The target was a universal stress protein from Roseibium.

Target sequence: MITKILVALDIADEASSEHLLKTASDLSKLHSAELHALMVVPTYRMPLVGSYFEPKDEEAMLRRAKEAFLSFLQDKAPEEQQVKGHIAHGTIYDEINRVAESLGCQLIVLGAHRPELSDYLLGPNAARVVRHARQSVYVVRDDTE

Starting binder sequence: SGVEVLVNALIVDGIVLIVIWVRKDEDGDADAEDIERVFREFAEALERFRRRYPEVKIGLAPPKPNGERAIEILAPEKYLEELRREIERVRRRR

The predicted pose of the binder on its target:
């Protein structure tokens, strides 16, 4: 029984993320399931050495990312759809699997990204989520007709 | 191959954050020295990249107990394609 759905979003690709959120919302309505949206920030959460970032630059980037994510959910989620937003830090697919397990989701919804950036959520990344997930995985493609 | 290299990116408002994770392949038998060697190849290539393009910022993560290493890159998005090509060039030499 599907009672919780996790959709993983890449807010840099707004059109794809909007399509993905709509697909996840339709599935949420179909199953009367909670809809959870996740953005993974790929940061190494230990002190860095060597050629440092300036701490303020990374903090500003993270703050802007969080703001963009929350604004995207407010603007693009269907008005009648309650969406719970989550931000995690780490490798993208490890965190997708971890958060889905922690929240007790039965379904993970994620997009297929273009091959030039495939390590991020397409090909090996999507395959790694599928291979290691204990949940069902729904992969949304760009030409979903 | 015994060493896995994972590349993740986040792009917001014209800035890209890239993280390169270097760790033992789940099915491999690489040790910490193997991981460190691969990490150094990326670190050296990216340090040369940063000297060529000063707007690119690089942070090196210390090894985790399991030997995993990581490199964080913060840069204007206009460098993304050149960064991607450089990362791929180093990956293919392995």
């Amino acid at each position: 029984m599907i009672t919780k759905i996790l959709v993983a979003l890449d807010i840099a690709d707004e059109a794809s993320s909007e399509h993905l959120l709509k697909t996840a919302s339709d599935l949420s309505k179909l199953h009367s399931a909670e809809l959870h949206a996740l953005m993974v920030v790929p940061t190494y959460r230990m002190p860095l050495v060597g050629s440092y970032f300036e701490p303020k630059d990374e903090e500003a980037m993270l703050r802007r990312a969080k703001e963009a994510f929350l604004s995207f959910l407010q603007d693009k989620a269907p008005e009648e759809q309650q969406v719970k937003g989550h931000i995690a830090h780490g490798t993208i697919y490890d965190e997708i699997n971890r958060v889905a397990e922690s929240l007790g989701c039965q379904l993970i919804v994620l997009g297929a990204h273009r091959p030039e950036l495939s390590d991020y959520l397409l090909g090996p990344n999507a395959a790694r989520v599928v291979r290691h997930a204990r949940q069902s995985v729904y992969v949304v493609r760009d030409d979903t007709e | 191959s015994g060493v896995e290299v994972l590349v993740n990116a986040l792009i917001v408002d014209g800035i890209v954050l890239i993280v390169i994770w270097v760790r033992k392949d789940e099915d491999g038998d690489a040790d910490a020295e193997d991981i460190e060697r691969v990490f150094r190849e990326f670190a050296e290539a990216l340090e040369r990249f940063r000297r060529r393009y000063p707007e690119v910022k690089i942070g090196l993560a210390p090894p985790k107990p399991n030997g995993e290493r990581a490199i964080e890159i913060l840069a204007p998005e206009k460098y993304l394609e050149e960064l991607r090509r450089e990362i791929e060039r180093v990956r293919r030499r392995r």

All structures and effects on binding described here were computed, and none has been tested by experiment.

## Variant 1: V7N and L74H

With V7N and L74H, the binder was predicted to form a looser complex than the starting design, the first incumbent. Binder Val7 had packed against target Tyr120, and binder Leu74 against target Phe53, Asp57 and Met61. The variant could not be placed reliably on the target. Making these nonpolar contacts polar may have been the cause, though neither swap was tested alone.

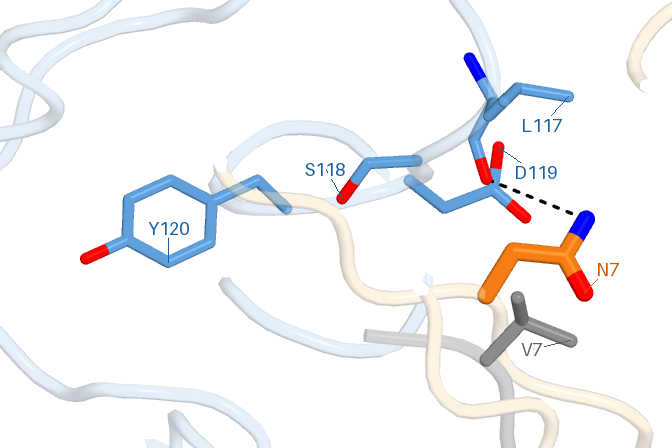
V7N beside target Asp119 and Tyr120, with the old side chain gray, the new one orange and target residues blue. Dashes in these pictures mark polar contacts in a single prediction; the description keeps to bonds found in a majority of the models.

## Variant 2: L17F

The L17F variant looked like a step backward in predicted binding. Leu17, on the binder's second strand, had only grazed the target, whereas phenylalanine packed against target Pro42, Thr43, Phe53 and Met61. The added contact did not explain the decline, although a rigid ring may have fitted the space awkwardly.

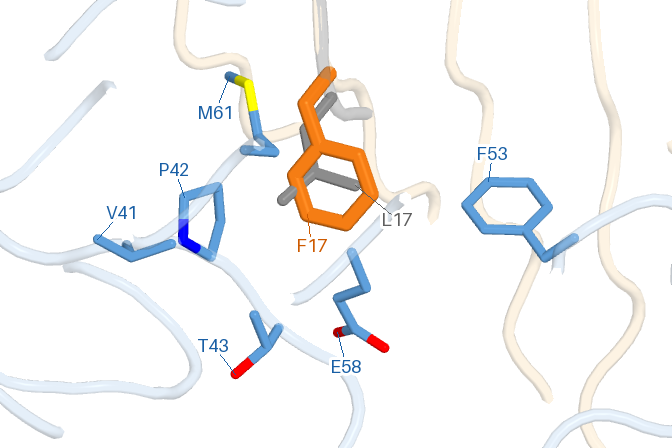
L17F with target Pro42, Thr43, Phe53 and Met61.

## Variant 3: D13W and K57M

With D13W and K57M, the binder likely ranked below the incumbent. Asp13, in a binder loop, had formed a salt bridge with target Arg64, and binder Lys57 had lain against target Phe53. Tryptophan cannot replace that charge pairing, but no dependable binding pose emerged to show which swap mattered.

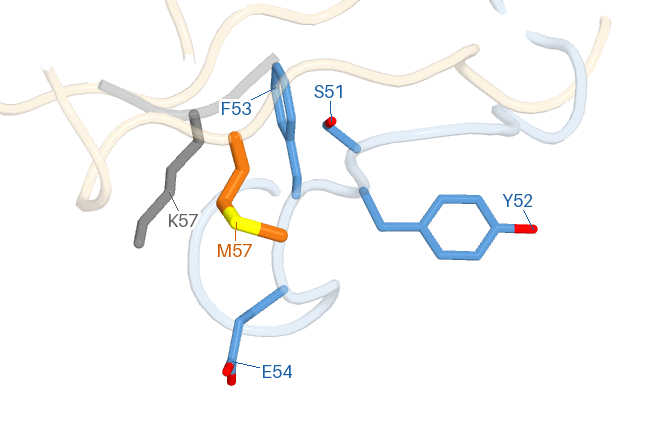
K57M near target Tyr52 and Phe53, with the variant laid onto the earlier design's pose.

## Variant 4: A9G

With A9G present, the binder's hold was expected to stay about the same. Ala9, on its first strand, had only brushed target Pro42, Ile92 and Tyr120, and glycine remained similarly peripheral. The methyl group apparently contributed little.

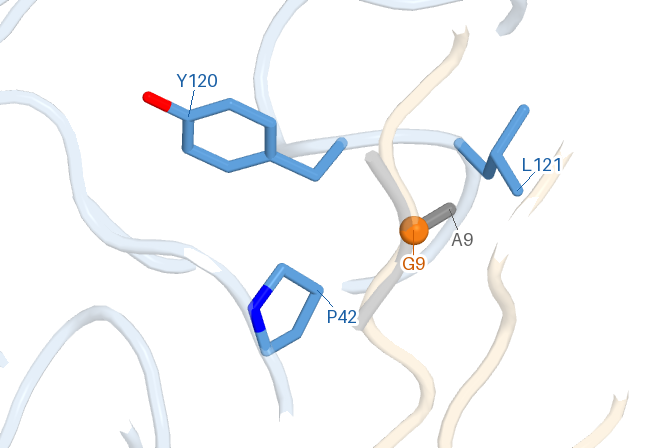
A9G near target Pro42, Tyr120 and Leu121.

## Variant 5: I58L

For I58L, predicted affinity was similar to the incumbent's. Both isomers, on the binder's third strand, made only glancing contact around target Tyr52 and Phe53, so moving the side chain's branch probably changed little.

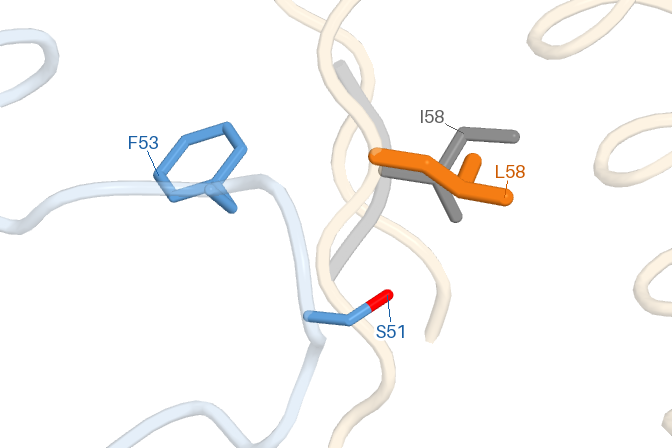
I58L beside target Ser51 and Phe53.

## Variant 6: W21Y

The complex bearing W21Y was predicted to be tighter, and this variant became the incumbent. Trp21, on the binder's second strand, had packed against target Thr43, Tyr44, Gly90 and Thr91. Tyrosine kept the packing on Tyr44 and Thr91 while adding hydrogen bonds to Thr91 and the Thr43 backbone. A smaller ring with a hydroxyl seemed to suit this partly polar surface.

Elsewhere, binder Glu26 gained a salt bridge to target Arg131, while binder Arg23 lost its bridge to target Asp94 and settled against Tyr93.

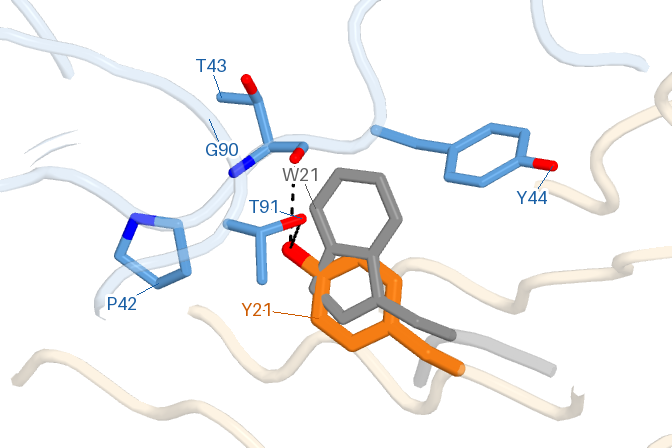
W21Y among target Thr43, Tyr44, Gly90 and Thr91.

## Variant 7: A9E

A9E looked like a large step backward in modeled binding. Binder Ala9 had sat loosely by target Pro42, Ile92 and Leu117, and glutamate merely skimmed Pro42. Since glycine had been tolerated, the likely difficulty was accommodating a longer, charged group in nonpolar surroundings.

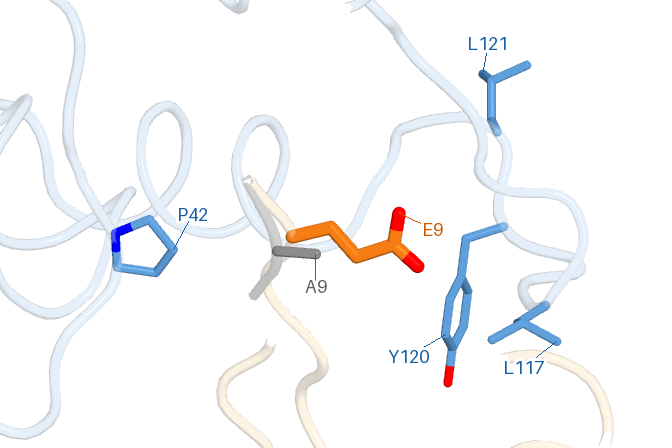
A9E near target Pro42, Leu117, Tyr120 and Leu121.

## Variant 8: E68Q

With E68Q, the binder likely ranked alongside the incumbent. This binder loop residue kept both its packing and its backbone hydrogen bond to target Tyr44, neither of which required a charge. Contacts from binder Arg50 and Ile58 to target Ser51 disappeared without evident cost.

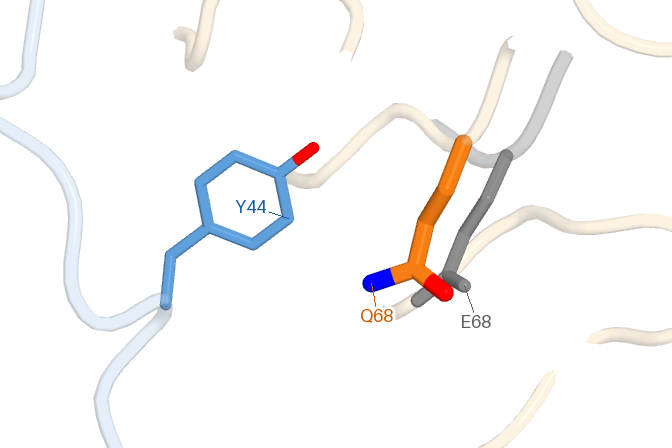
E68Q beside target Tyr44.

## Variant 9: R23Q and A61L

With R23Q and A61L present, the binder's hold was expected to loosen sharply. Binder Arg23 had packed against and hydrogen-bonded to target Tyr93, despite the like charge of target Arg128 nearby; glutamine scarcely reached either. Binder Leu61 kept alanine's contact with target Tyr44 and added Tyr52, but binder Asn8 lost its hydrogen bond to the target's Ile92 backbone. Lost polar contacts, crowding at position 61, or both could have been responsible.

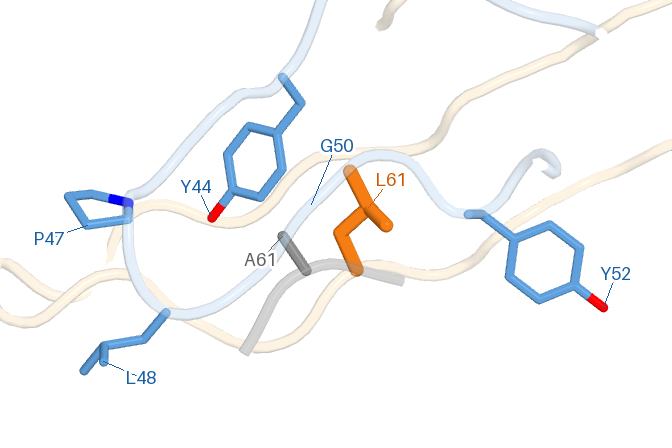
A61L with target Tyr44, Leu48 and Tyr52.

## Variant 10: I11D and R50W

For I11D with R50W, predicted affinity was far lower than the incumbent's. Binder Ile11 had packed against target Leu117, a contact that aspartate abandoned. Trp50, in the binder's first helix, rested on target Ser51 as arginine had. The bond from binder Asn8 to target Ile92 again vanished. Charge at a hydrophobic contact was a plausible cause, although the swaps were not separated.

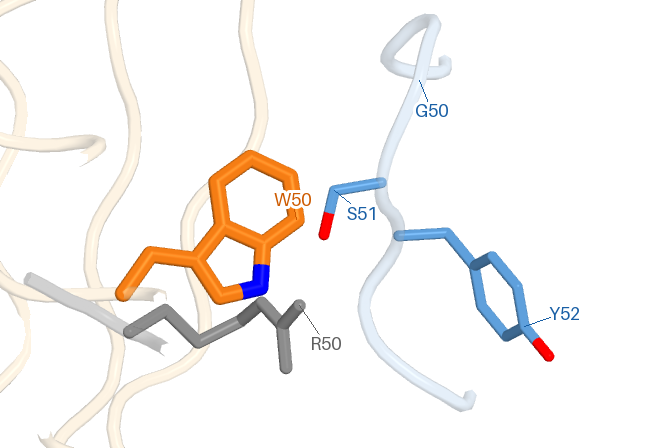
R50W beside target Gly50, Ser51 and Tyr52.

## Variant 11: L10A

The L10A complex was likely looser than the incumbent's. Leu10, on the binder's first strand, had spanned target Val41, Pro42 and Met61, whereas alanine reached only Pro42. The shorter side chain probably left this hydrophobic patch underfilled, despite new contacts elsewhere.

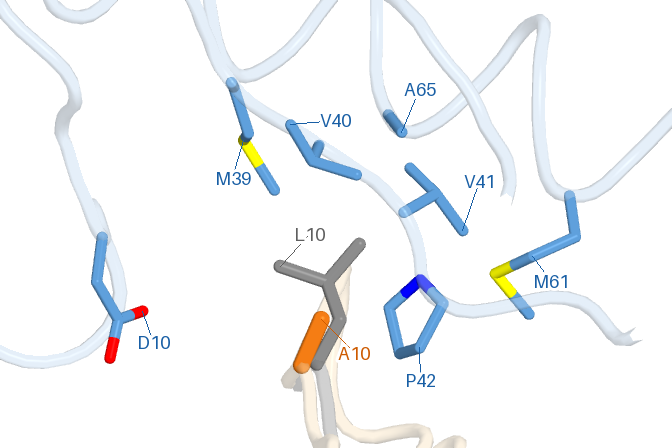
L10A with target Val41, Pro42 and Met61.

## Variant 12: L10F

L10F looked like a major setback for predicted binding. Phenylalanine kept the leucine's contacts and added target Met39 and Ala65. However, binder Val12 lost its own contact with Ala65, and binder Asn8 its bond to target Ile92. Together with L10A, this suggested a site sized for leucine, where extra bulk disturbed neighboring contacts.

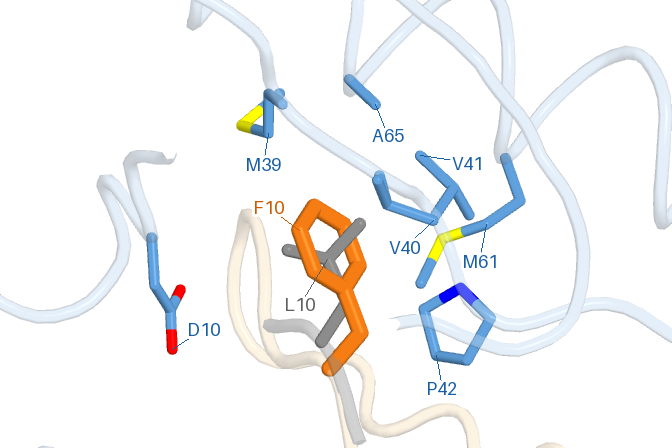
L10F among target Met39, Val41, Pro42, Met61 and Ala65.

## Variant 13: L60M and R84W

With L60M and R84W, the binder was predicted to rank level with the incumbent. Binder Met60 lost leucine's packing on target Val49 but kept the hydrogen bond between their backbones. In the binder's second helix, Trp84 traded arginine's contact with target Tyr120 for packing on Leu121 and a hydrogen bond to the Glu116 backbone. The swaps may have been individually neutral or may have offset each other.

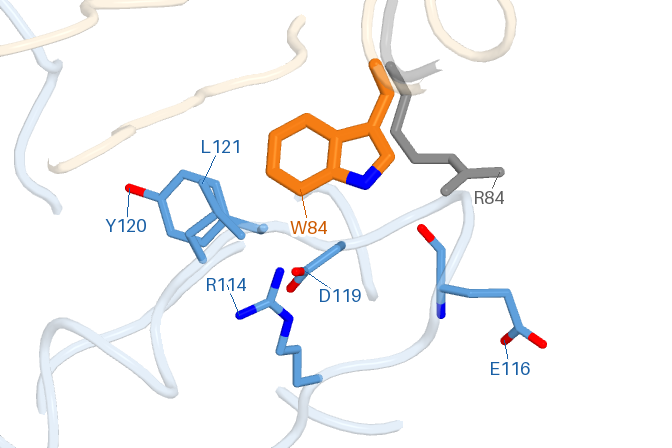
R84W near target Glu116, Tyr120 and Leu121.

## Variant 14: L17N and E88I

With L17N and E88I present, the binder's hold was expected to loosen. In the incumbent, binder Leu17 packed against target Pro42 and Met61; asparagine retained only Met61. Binder position 88 hardly met the target before or after. The loss of nonpolar packing at position 17 was therefore the likelier, though unisolated, cause.

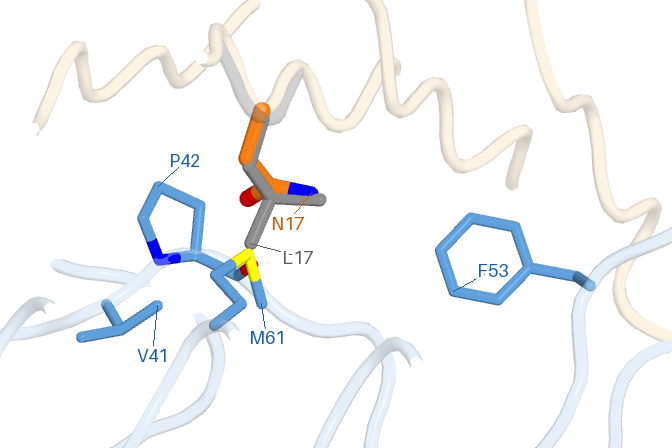
L17N with target Val41, Pro42, Phe53 and Met61.

## Variant 15: Y21M and L80Y

For Y21M with L80Y, computed affinity fell far below the incumbent's. Binder Met21 still packed against target Tyr44 and Thr91 but lacked tyrosine's hydrogen bonds. Binder Leu80 had grazed target Leu117, while Tyr80 found no stable contact. Binder Asn8 also lost its bond to target Ile92. The result was consistent with a role for the Tyr21 hydroxyl, although L80Y may have contributed.

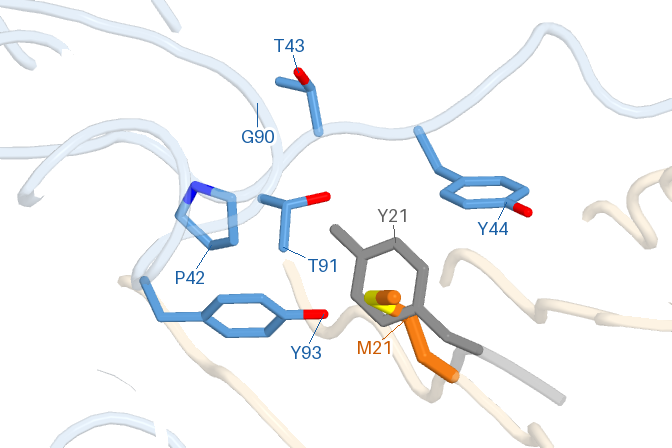
Y21M among target Thr43, Tyr44 and Thr91.

## Variant 16: L6Y and N8D

The complex bearing L6Y and N8D was predicted to be tighter, and the variant became the incumbent. Leu6, on the binder's first strand, had packed only against target Tyr93. Tyrosine extended that packing to target Gly123, Pro124 and Arg128, and hydrogen-bonded to Asn125, including its backbone. Binder Asp8 preserved asparagine's packing on target Pro42 and Ile92 and the bond to the Ile92 backbone.

Some contacts lapsed, including a salt bridge from binder Asp27 to target Arg131. The new contacts pointed to Tyr6, but credit belonged to the pair, since neither swap was tried alone.

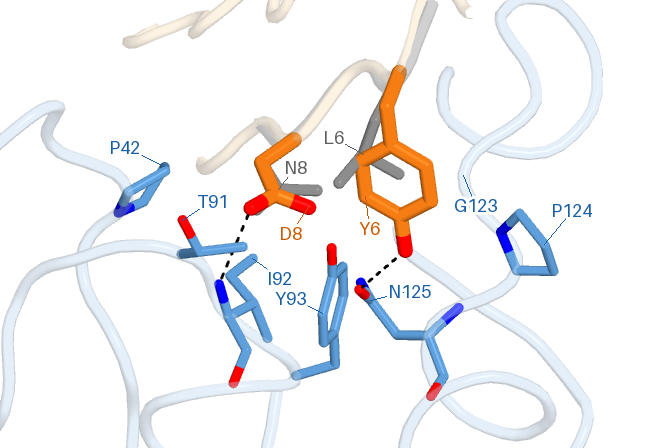
L6Y and N8D with target Pro42, Ile92, Tyr93, Pro124 and Asn125.

## Variant 17: E55D

E55D looked like a wash in the predictions. Neither acid in this binder loop made lasting contact with the target. Packing of binder Lys57 on target Phe53 and binder Leu74 on target Asp57 was lost without apparent penalty.

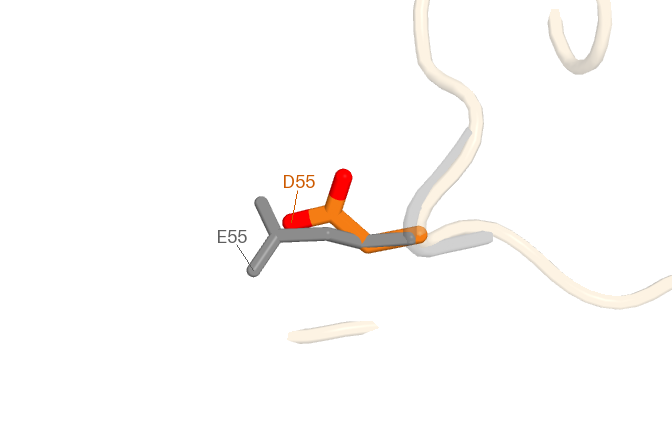
E55D, with no target residue close enough to be drawn.

## Variant 18: I15Q and E72I

With I15Q and E72I, the binder likely ranked beside the incumbent. Binder Gln15 largely gave up isoleucine's packing on target Met61. On the binder's fourth strand, Ile72 removed a like-charge approach to target Glu58 and extended packing from Phe53 to Tyr44 and Leu48. A gain at one site may have canceled a loss at the other.

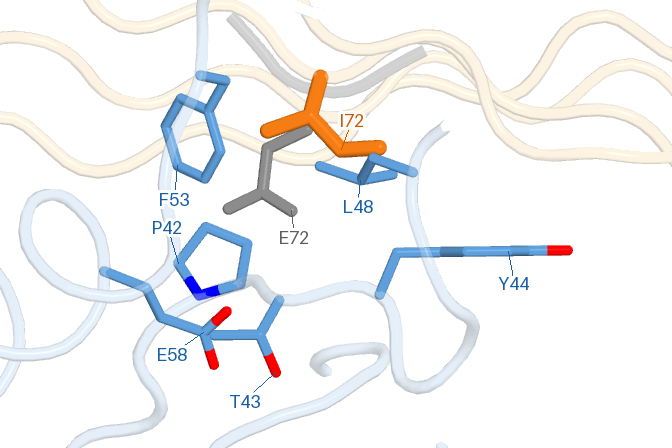
E72I near target Tyr44, Leu48, Phe53 and Glu58.

## What the predictions favored

The best design was variant 16, carrying W21Y, L6Y and N8D. Its interface was modeled with confidence, and it was predicted to bind far better than the starting design.

Final binder sequence: SGVEVYVDALIVDGIVLIVIYVRKDEDGDADAEDIERVFREFAEALERFRRRYPEVKIGLAPPKPNGERAIEILAPEKYLEELRREIERVRRRR

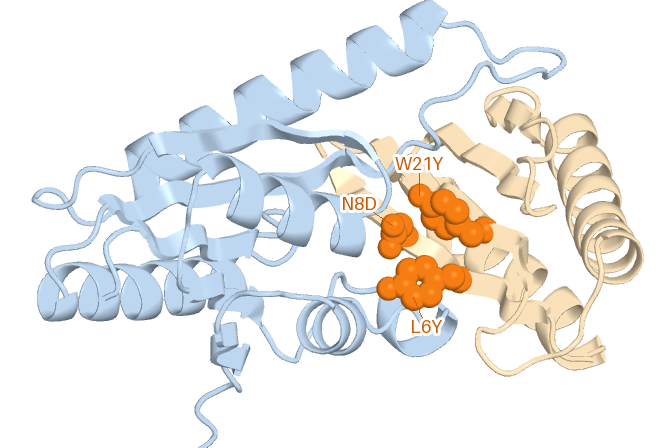
The final complex, with the target pale blue, the binder pale orange and the side chains changed from the start as orange spheres.

The predictions favored a hydrophobic center on the binder's first two strands, with Leu10, Val12, Ile15, Leu17 and Val19 covering the target surface around Val41, Pro42 and Met61. Leucine outperformed both larger and smaller residues at position 10, and outperformed phenylalanine at 17.

Around that center, they favored tyrosines combining packing with hydrogen bonding: binder Tyr21 against target Tyr44 and Thr91, and binder Tyr6, introduced with Asp8, against target Tyr93 and Asn125. Asparagine or aspartate at binder position 8 could bond to the target's Ile92 backbone, and losing that bond accompanied most of the steepest declines. Salt bridges from binder Glu4 and Glu26 to target Arg128 and Arg131 also featured in the final model, though neither position was varied.

The predictions disfavored glutamate at binder position 9, where a small residue sufficed, and, less certainly, polar replacements at hydrophobic positions 7, 11, 17 and 74. Conservative swaps at 55, 58 and 68 made little difference, and added bulk that merely touched more of the target was no assurance of better predicted binding.